# Reading a Binding Site Through Its Replacements: A Nanobody on SecDF

One aspartate gives this site its character: an acidic side chain in a mostly uncharged loop, next to a strand surface rich in greasy and aromatic residues. A good binder has to satisfy both.

The target is the P1 head subdomain domain-containing protein of SecDF from Rhodobacterales. SecDF helps bacteria export proteins across their inner membrane. The binder is a nanobody, a single antibody domain that makes contact mainly through three loops, CDR1, CDR2 and CDR3.

Target sequence: MTIRAALFTLLWSTTALANEAATVLFVSGPSRQLNFAQGDVLELHLSESGGQAEVFVRLGEPARDALADLTRLSVGQVIDIGFCDHIFTSPVVHASIDSGTFVITGTTVQRAEALRALWHGRTGCDELAPEIFELEAR
Starting design: QVQLVESGGGLVQAGGSLRLSCVVSGSIFNADLMGWYRQAPGKQRELVAAISRFGGTYYVDSVKGRFTISKDNAKKTVYLQMNSLKPEDTADYFCNLVILGGSALDVWGQGTQVTVSS

The predicted pose of the binder on its target:
């Protein structure tokens, strides 16, 4: 059972009258979770090859530094990377990720397009068809 | 172990060209993303160009149309062709490799200096 639903719900539950940007991507480590809003992601691009999708992500500050700190503290441990309660990947961290630029691979075109739409503010997690999260890229 | 070795930097006049090479050595080449970053004195290291496993290419606006990233998988090499160089391109250029599959790994080269004289 994953705790990703609680993390998105917690972010949703902390909204106040002040504007809070919705989470586009989360990175969850053993000690904490990072939630990256639209403004934290400077670029997000989808490309497709061989029936699979990849999503290029470039983070701005302070998100880049936050990811570097989380991954530095998580060396030797698993982190989860995902959106809308769905985990894209759960790698073991071998070294800090301080470039702020990465690619999410091994996903479907439908999920990658949903993420891009979420980043553009064209949809929300509650508006996405649940079936896109049940598809496998294999 | 993965190591990145850059070459091809140097001094060039404005308007000139340079080609940077980054050779990947070690047991792992199939990175999800490889890229070139630069760092000018007193500034943060910033993305210049990146190329994905699928061959997607990405550029910051200041280099679009002038710089081209490419790779040769057989030679385990990533290239940055830099044309129409400007003094503002003067920086240390670093190759980077990112894996985010079963492992999360971010590897840097030692850098190569590019100096563009006016």

Residues are numbered sequentially along each chain. Every structure here is modelled, and every verdict on binding is a computed estimate that no experiment has tested.

The aspartate is the target's D98, in the loop running from P91 to S99. In the starting design, the binder's CDR3 lies along this loop, with D106 beside D98. L33 in CDR1 packs against the target's F56, T101, F102 and V103, while F54 in CDR2 covers E48 to E54. This design is the first baseline. A variant that improves on it becomes the next one.

## 1. F54L/L100F/S103G

Q: How does the baseline respond when F54 in CDR2 becomes leucine, and L100 and S103 in CDR3 become phenylalanine and glycine?

A: The variant is expected to be a weaker binder, so the baseline stays. F54 packs on the target's E48, S49, Q52, A53 and E54, but L54 reaches only S49 and E54. F100 keeps I81 and F102 and adds I97, while G103 loses the hydrogen bond to H94. The smaller, non-aromatic side chain at 54 probably covers less surface, but the three replacements can't be judged separately.

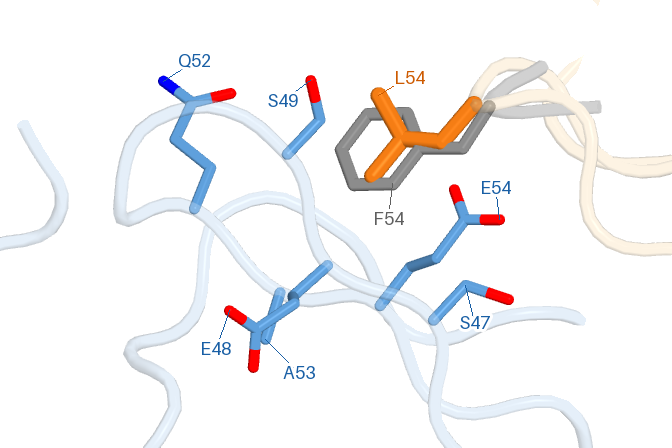
Close-up of F54L, with the old side chain in gray, the new one in orange and target residues S47, E48, S49, Q52, A53 and E54 in blue. Here and below, any dashes link polar atoms that lie close in one sampled model; a bond that most other predictions lack is treated as absent in the text.

## 2. D32E/S52A/Y58L

Q: What if D32 in CDR1 becomes glutamate while, in CDR2, S52 becomes alanine and Y58 becomes leucine?

A: Predicted binding is far weaker, and the baseline is unchanged. The model finds no placement it can trust, so the new contacts can't be read. Before the change, D32 packs on T105, S52 hydrogen-bonds to E54, and Y58 packs on H45 and F56. Alanine has no hydroxyl to offer E54, which may contribute, though the trio hides each replacement's share.

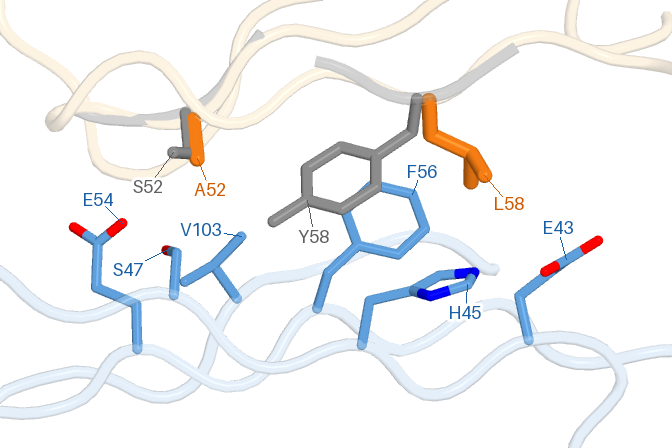
Close-up of Y58L and S52A near target residues E43, H45, S47, E54, F56 and V103.

## 3. L33K/F54Y/D106F

Q: Can the binder take lysine at L33 in CDR1, tyrosine at F54 in CDR2 and phenylalanine at D106 in CDR3?

A: A large predicted loss follows, and the baseline holds. Again there is no reliable pose. L33 normally sits among F56, T101, F102 and V103, a poor setting for a charged lysine. D106 normally hydrogen-bonds to S99 and to the backbone of D98 and S99, which phenylalanine's side chain cannot do. Either mismatch could plausibly hurt, and the variant doesn't separate them.

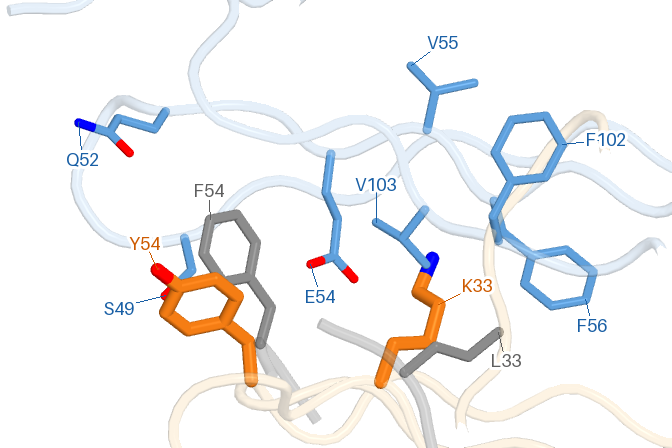
F54Y and L33K, with the variant laid onto the earlier design's pose, near target residues S49, Q52, E54, V55, F56, F102 and V103.

## 4. D106N

Q: What does one replacement do, turning the acidic D106 of CDR3 into its neutral relative, asparagine?

A: The modelled interface improves, and N106 is carried forward into the new baseline. Its side chain hydrogen-bonds to D98 and to the backbone of S96, and still packs on I97. Elsewhere, F54 and Y58 both gain contact with S47, while Q44 loses its hydrogen bond to R64. Asparagine stays polar, which likely suits this loop. The contacts don't settle how much the lost charge matters.

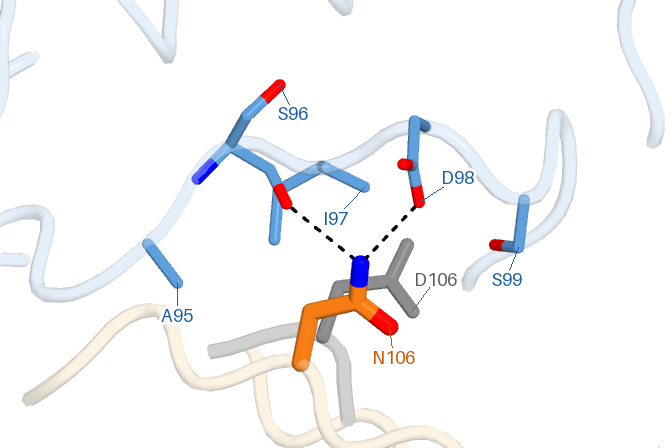
Close-up of D106N beside target residues A95, S96, I97, D98 and S99.

## 5. S52R

Q: The target's E54 is acidic, so does a basic arginine at S52 in CDR2 make a better partner?

A: It is expected to be a much weaker binder, and the baseline stays. S52 hydrogen-bonds to E54, but with R52 the model no longer settles on a dependable pose. Opposite charges attract, yet arginine is far larger than serine, and its bulk probably doesn't fit here.

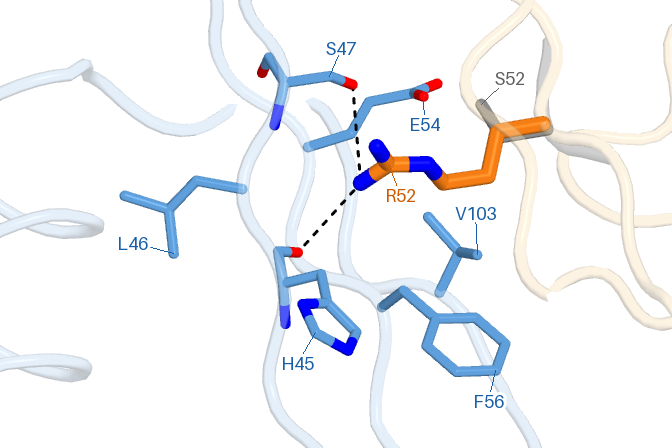
Close-up of S52R near target residues H45, L46, S47, E54, F56 and V103.

## 6. S103E

Q: What changes when S103, in CDR3 opposite the target's H94, becomes glutamate?

A: Very little: predicted binding is about level, and the baseline is kept. S103 hydrogen-bonds to H94, whereas E103 packs against it instead. One contact replaces another with the same residue, which may be why the balance barely moves.

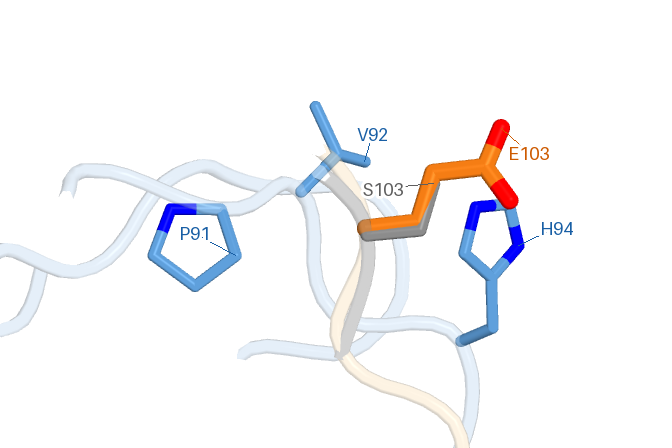
Close-up of S103E with target residues P91, V92 and H94.

## 7. S52Q/G56V/N96Y

Q: Do larger side chains help at three places at once, with glutamine at S52 and valine at G56 in CDR2, and tyrosine at N96 in CDR3?

A: The modelled interface deteriorates, so the baseline remains. Yet the contacts look richer. Q52 keeps the hydrogen bond to E54 and adds one to S47, V56 packs on S47, and Y96 packs on S99 and hydrogen-bonds to T101. Against that, F54 loses its contact with S47. The contacts don't explain the result, a reminder that more of them need not mean better predicted binding.

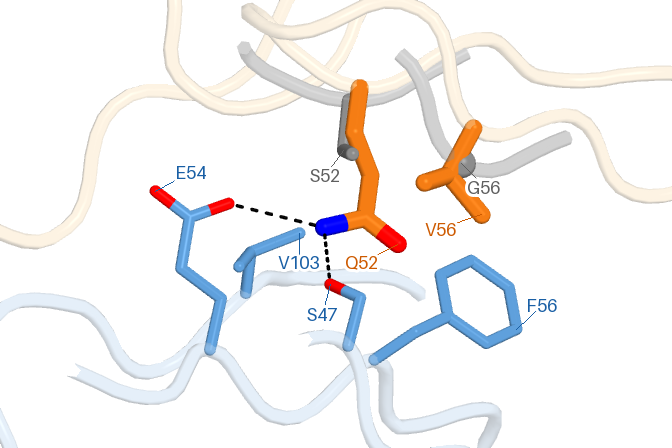
Close-up of S52Q and G56V near target residues S47, E54, F56 and V103.

## 8. Y58W

Q: Would tryptophan, a larger aromatic, serve better than Y58 in CDR2?

A: No, there is a large predicted loss, and the baseline keeps its tyrosine. W58 still packs on H45 and F56 but drops the hydrogen bond to S47. Those changes look too small for so large a loss. Tryptophan's extra bulk may be poorly accommodated.

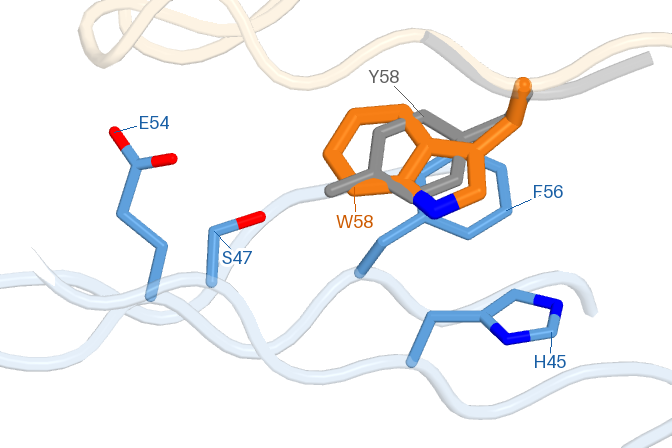
Close-up of Y58W near target residues H45, S47, E54 and F56.

## 9. F54Y/Y59Q/L100W

Q: How does the baseline fare with tyrosine at F54 and glutamine at Y59, both in CDR2, plus tryptophan at L100 in CDR3?

A: Predicted binding is much weaker, and nothing is carried forward. F54 covers a stretch from S47 to E54, but Y54 packs only on T105. W100 keeps I81 and F102 and adds I97, while the neighboring G101 loses its backbone hydrogen bond to T89. Y59 had little contact to lose. The displaced aromatic at 54 is a likely contributor, though not an isolated one.

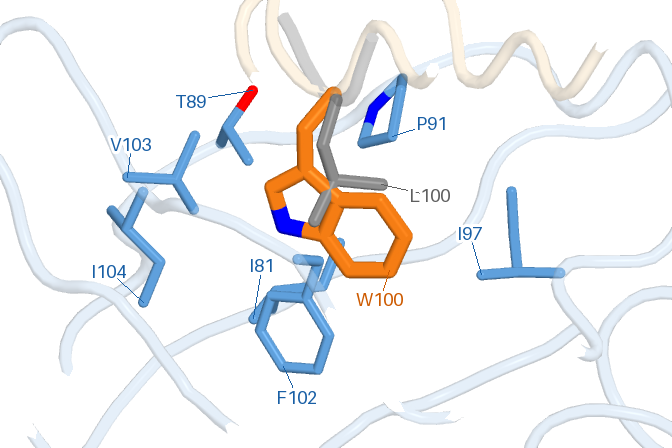
Close-up of L100W near target residues I81, T89, P91, I97, F102, V103 and I104.

## 10. F54R/G56Y/S103R

Q: What if CDR2 takes arginine at F54 and tyrosine at G56, while CDR3 takes arginine at S103?

A: The prediction hardly shifts, and the baseline stays. R54 gives up F54's broad packing for a hydrogen bond from its side chain to the backbone of S49. Y56 packs on S47 and hydrogen-bonds to the backbone of E48, and R103 packs on H94. The new aromatic at 56 may offset the one lost at 54, but only the combined effect is known.

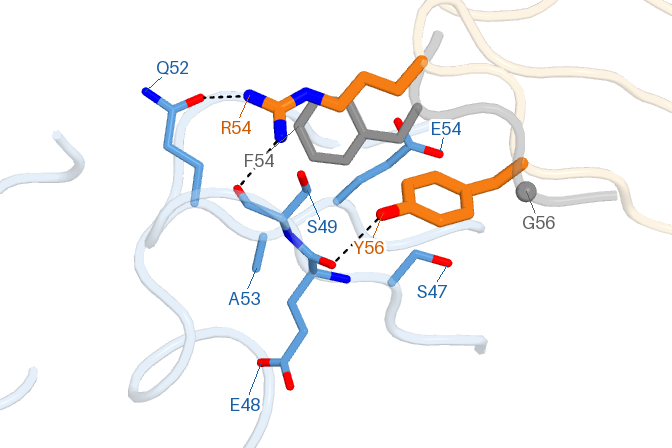
Close-up of F54R and G56Y with target residues S47, E48, S49, Q52, A53 and E54.

## 11. F54Y

Q: Tyrosine is phenylalanine plus a hydroxyl, so what does that addition do at F54 in CDR2, on its own?

A: It brings a predicted loss, and the baseline keeps F54. Y54 has only slight contact with Q52 and E54, where F54 packs from S47 through E54. Y58 also loses its hydrogen bond to S47. The added polar group probably disfavors the close packing that phenylalanine achieves.

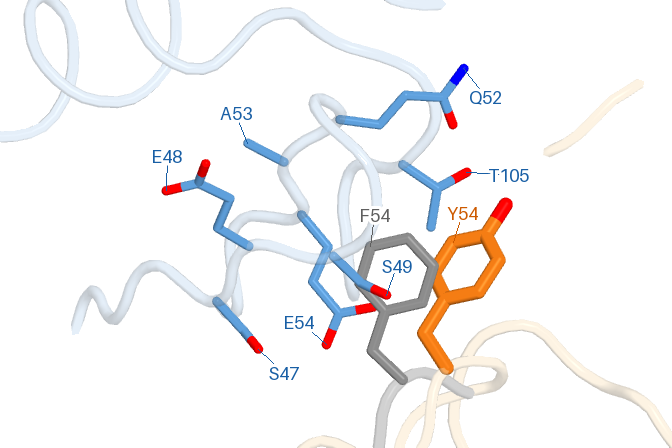
Close-up of F54Y near target residues S47, E48, S49, Q52, A53, E54 and T105.

## 12. Y58F/G101S/N106E

Q: What follows when Y58 in CDR2 loses its hydroxyl as phenylalanine, and CDR3 takes serine at G101 and glutamate at N106?

A: This variant is expected to be a stronger binder, and all three replacements enter the new baseline. F58 keeps its packing on H45 and F56 without the hydrogen bond to S47. E106 hydrogen-bonds to S99 and to the backbone of D98 and S99, despite its like charge near D98. Those bonds may outweigh the repulsion, but the gain belongs to the trio.

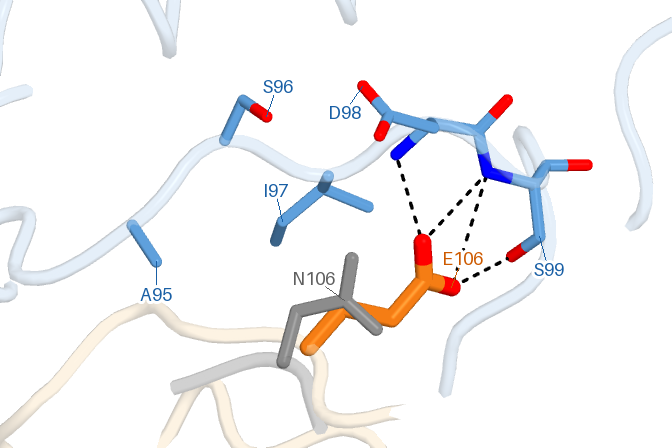
Close-up of N106E beside target residues A95, S96, I97, D98 and S99.

## 13. G102I

Q: Can G102 in CDR3 carry a bulky isoleucine side chain?

A: It can, with no real change in predicted binding, though the baseline stays as it is. Both residues share a backbone-to-backbone hydrogen bond with V92. Because that bond doesn't involve the side chain, the replacement probably leaves the main contact here intact.

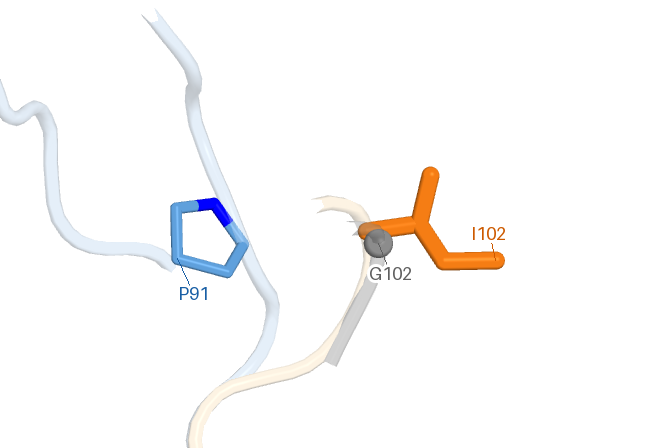
Close-up of G102I near target residue P91.

## 14. F58T

Q: Does position 58 in CDR2 need its aromatic ring, or will threonine do?

A: Threonine comes out about even, and the baseline retains F58. T58 still packs on F56 but no longer on H45. The ring's extra packing therefore seems to add little to the prediction.

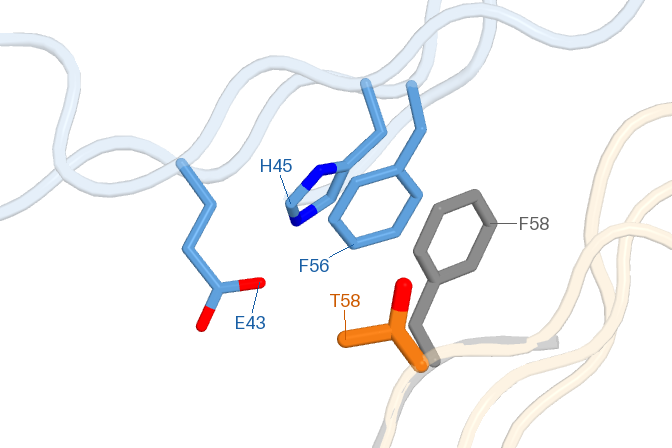
Close-up of F58T near target residues E43, H45 and F56.

## 15. L33A/N96K/L105F

Q: What happens if L33 in CDR1 shrinks to alanine while, in CDR3, N96 becomes lysine and L105 becomes phenylalanine?

A: The modelled interface deteriorates badly, and the baseline stands. A33 packs only on V103, losing F56, T101 and F102. K96 gains a hydrogen bond to S99, and F105 packs on H94 and A95. Alanine is probably too small to fill leucine's place, and the new contacts don't make up for the loss, whatever its exact source.

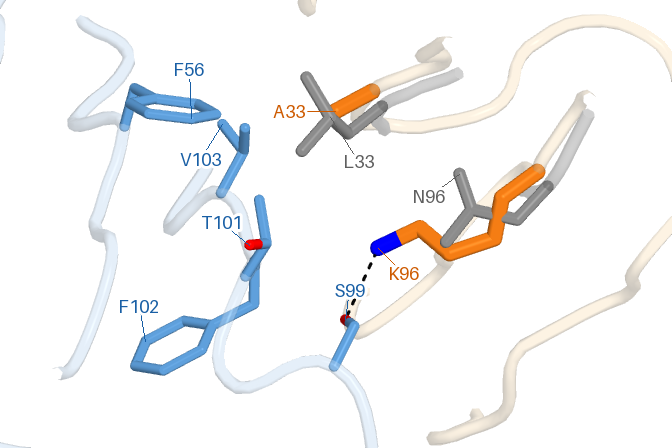
Close-up of L33A and N96K near target residues F56, S99, T101, F102 and V103.

## 16. L33F/F54W/G56K

Q: Do larger aromatics suit L33 in CDR1 and F54 in CDR2, as phenylalanine and tryptophan, with lysine at G56?

A: Predicted binding is far weaker, and the baseline is retained. F33 loses F102, and W54 packs only on S49 and E54, while K56 gains packing on S47. Larger side chains may fit these places poorly, though the variant can't say which replacement costs most.

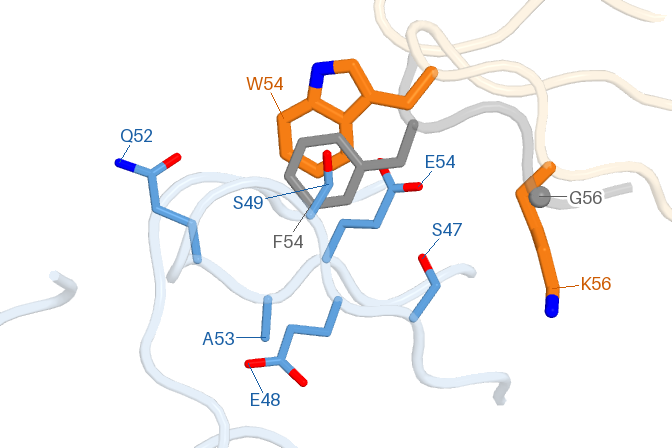
Close-up of F54W and G56K near target residues S47, E48, S49, Q52, A53 and E54.

## The best design

The overall best is the baseline set by Y58F/G101S/N106E. It differs from the starting design by Y58F, G101S and D106E, and is expected to be a much stronger binder than that start.

Final design: QVQLVESGGGLVQAGGSLRLSCVVSGSIFNADLMGWYRQAPGKQRELVAAISRFGGTFYVDSVKGRFTISKDNAKKTVYLQMNSLKPEDTADYFCNLVILSGSALEVWGQGTQVTVSS

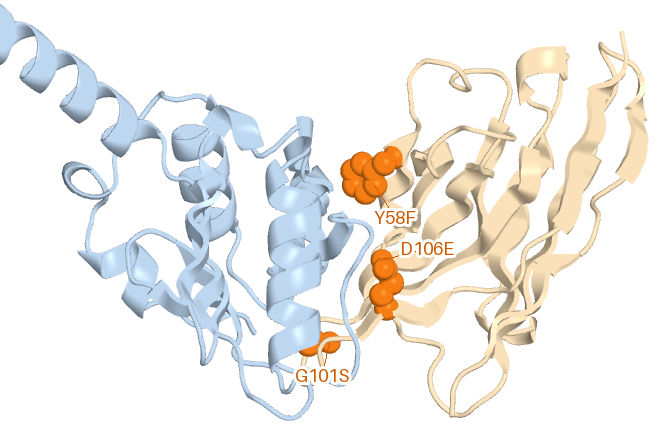
The whole final complex, with the target in pale blue, the binder in pale orange and the side chains that differ from the start as orange spheres.

## What this target wants from a binder

The predictions favor leucine at 33, facing F56, T101, F102 and V103. Alanine, lysine and phenylalanine all appear there in much weaker variants, though never alone.

At 54 they favor phenylalanine, spread across E48 to E54. Tyrosine alone is weaker, and leucine and tryptophan appear only in losing combinations. Arginine is tolerated in one combination, so the preference isn't absolute.

Position 52 is best kept small and able to hydrogen-bond to E54: arginine alone is very costly, and alanine and glutamine occur only in weaker combinations. At 58, phenylalanine or threonine serves, but tryptophan should be avoided.

Facing D98 and S99, position 106 wants a polar side chain that can hydrogen-bond. Asparagine helps on its own and glutamate as part of a trio, while phenylalanine appears only in a failed one. Leucine at 100 remains the safe choice, since phenylalanine and tryptophan appear only in losing combinations. Positions 102 and 103 are more forgiving: isoleucine and glutamate, respectively, change little there.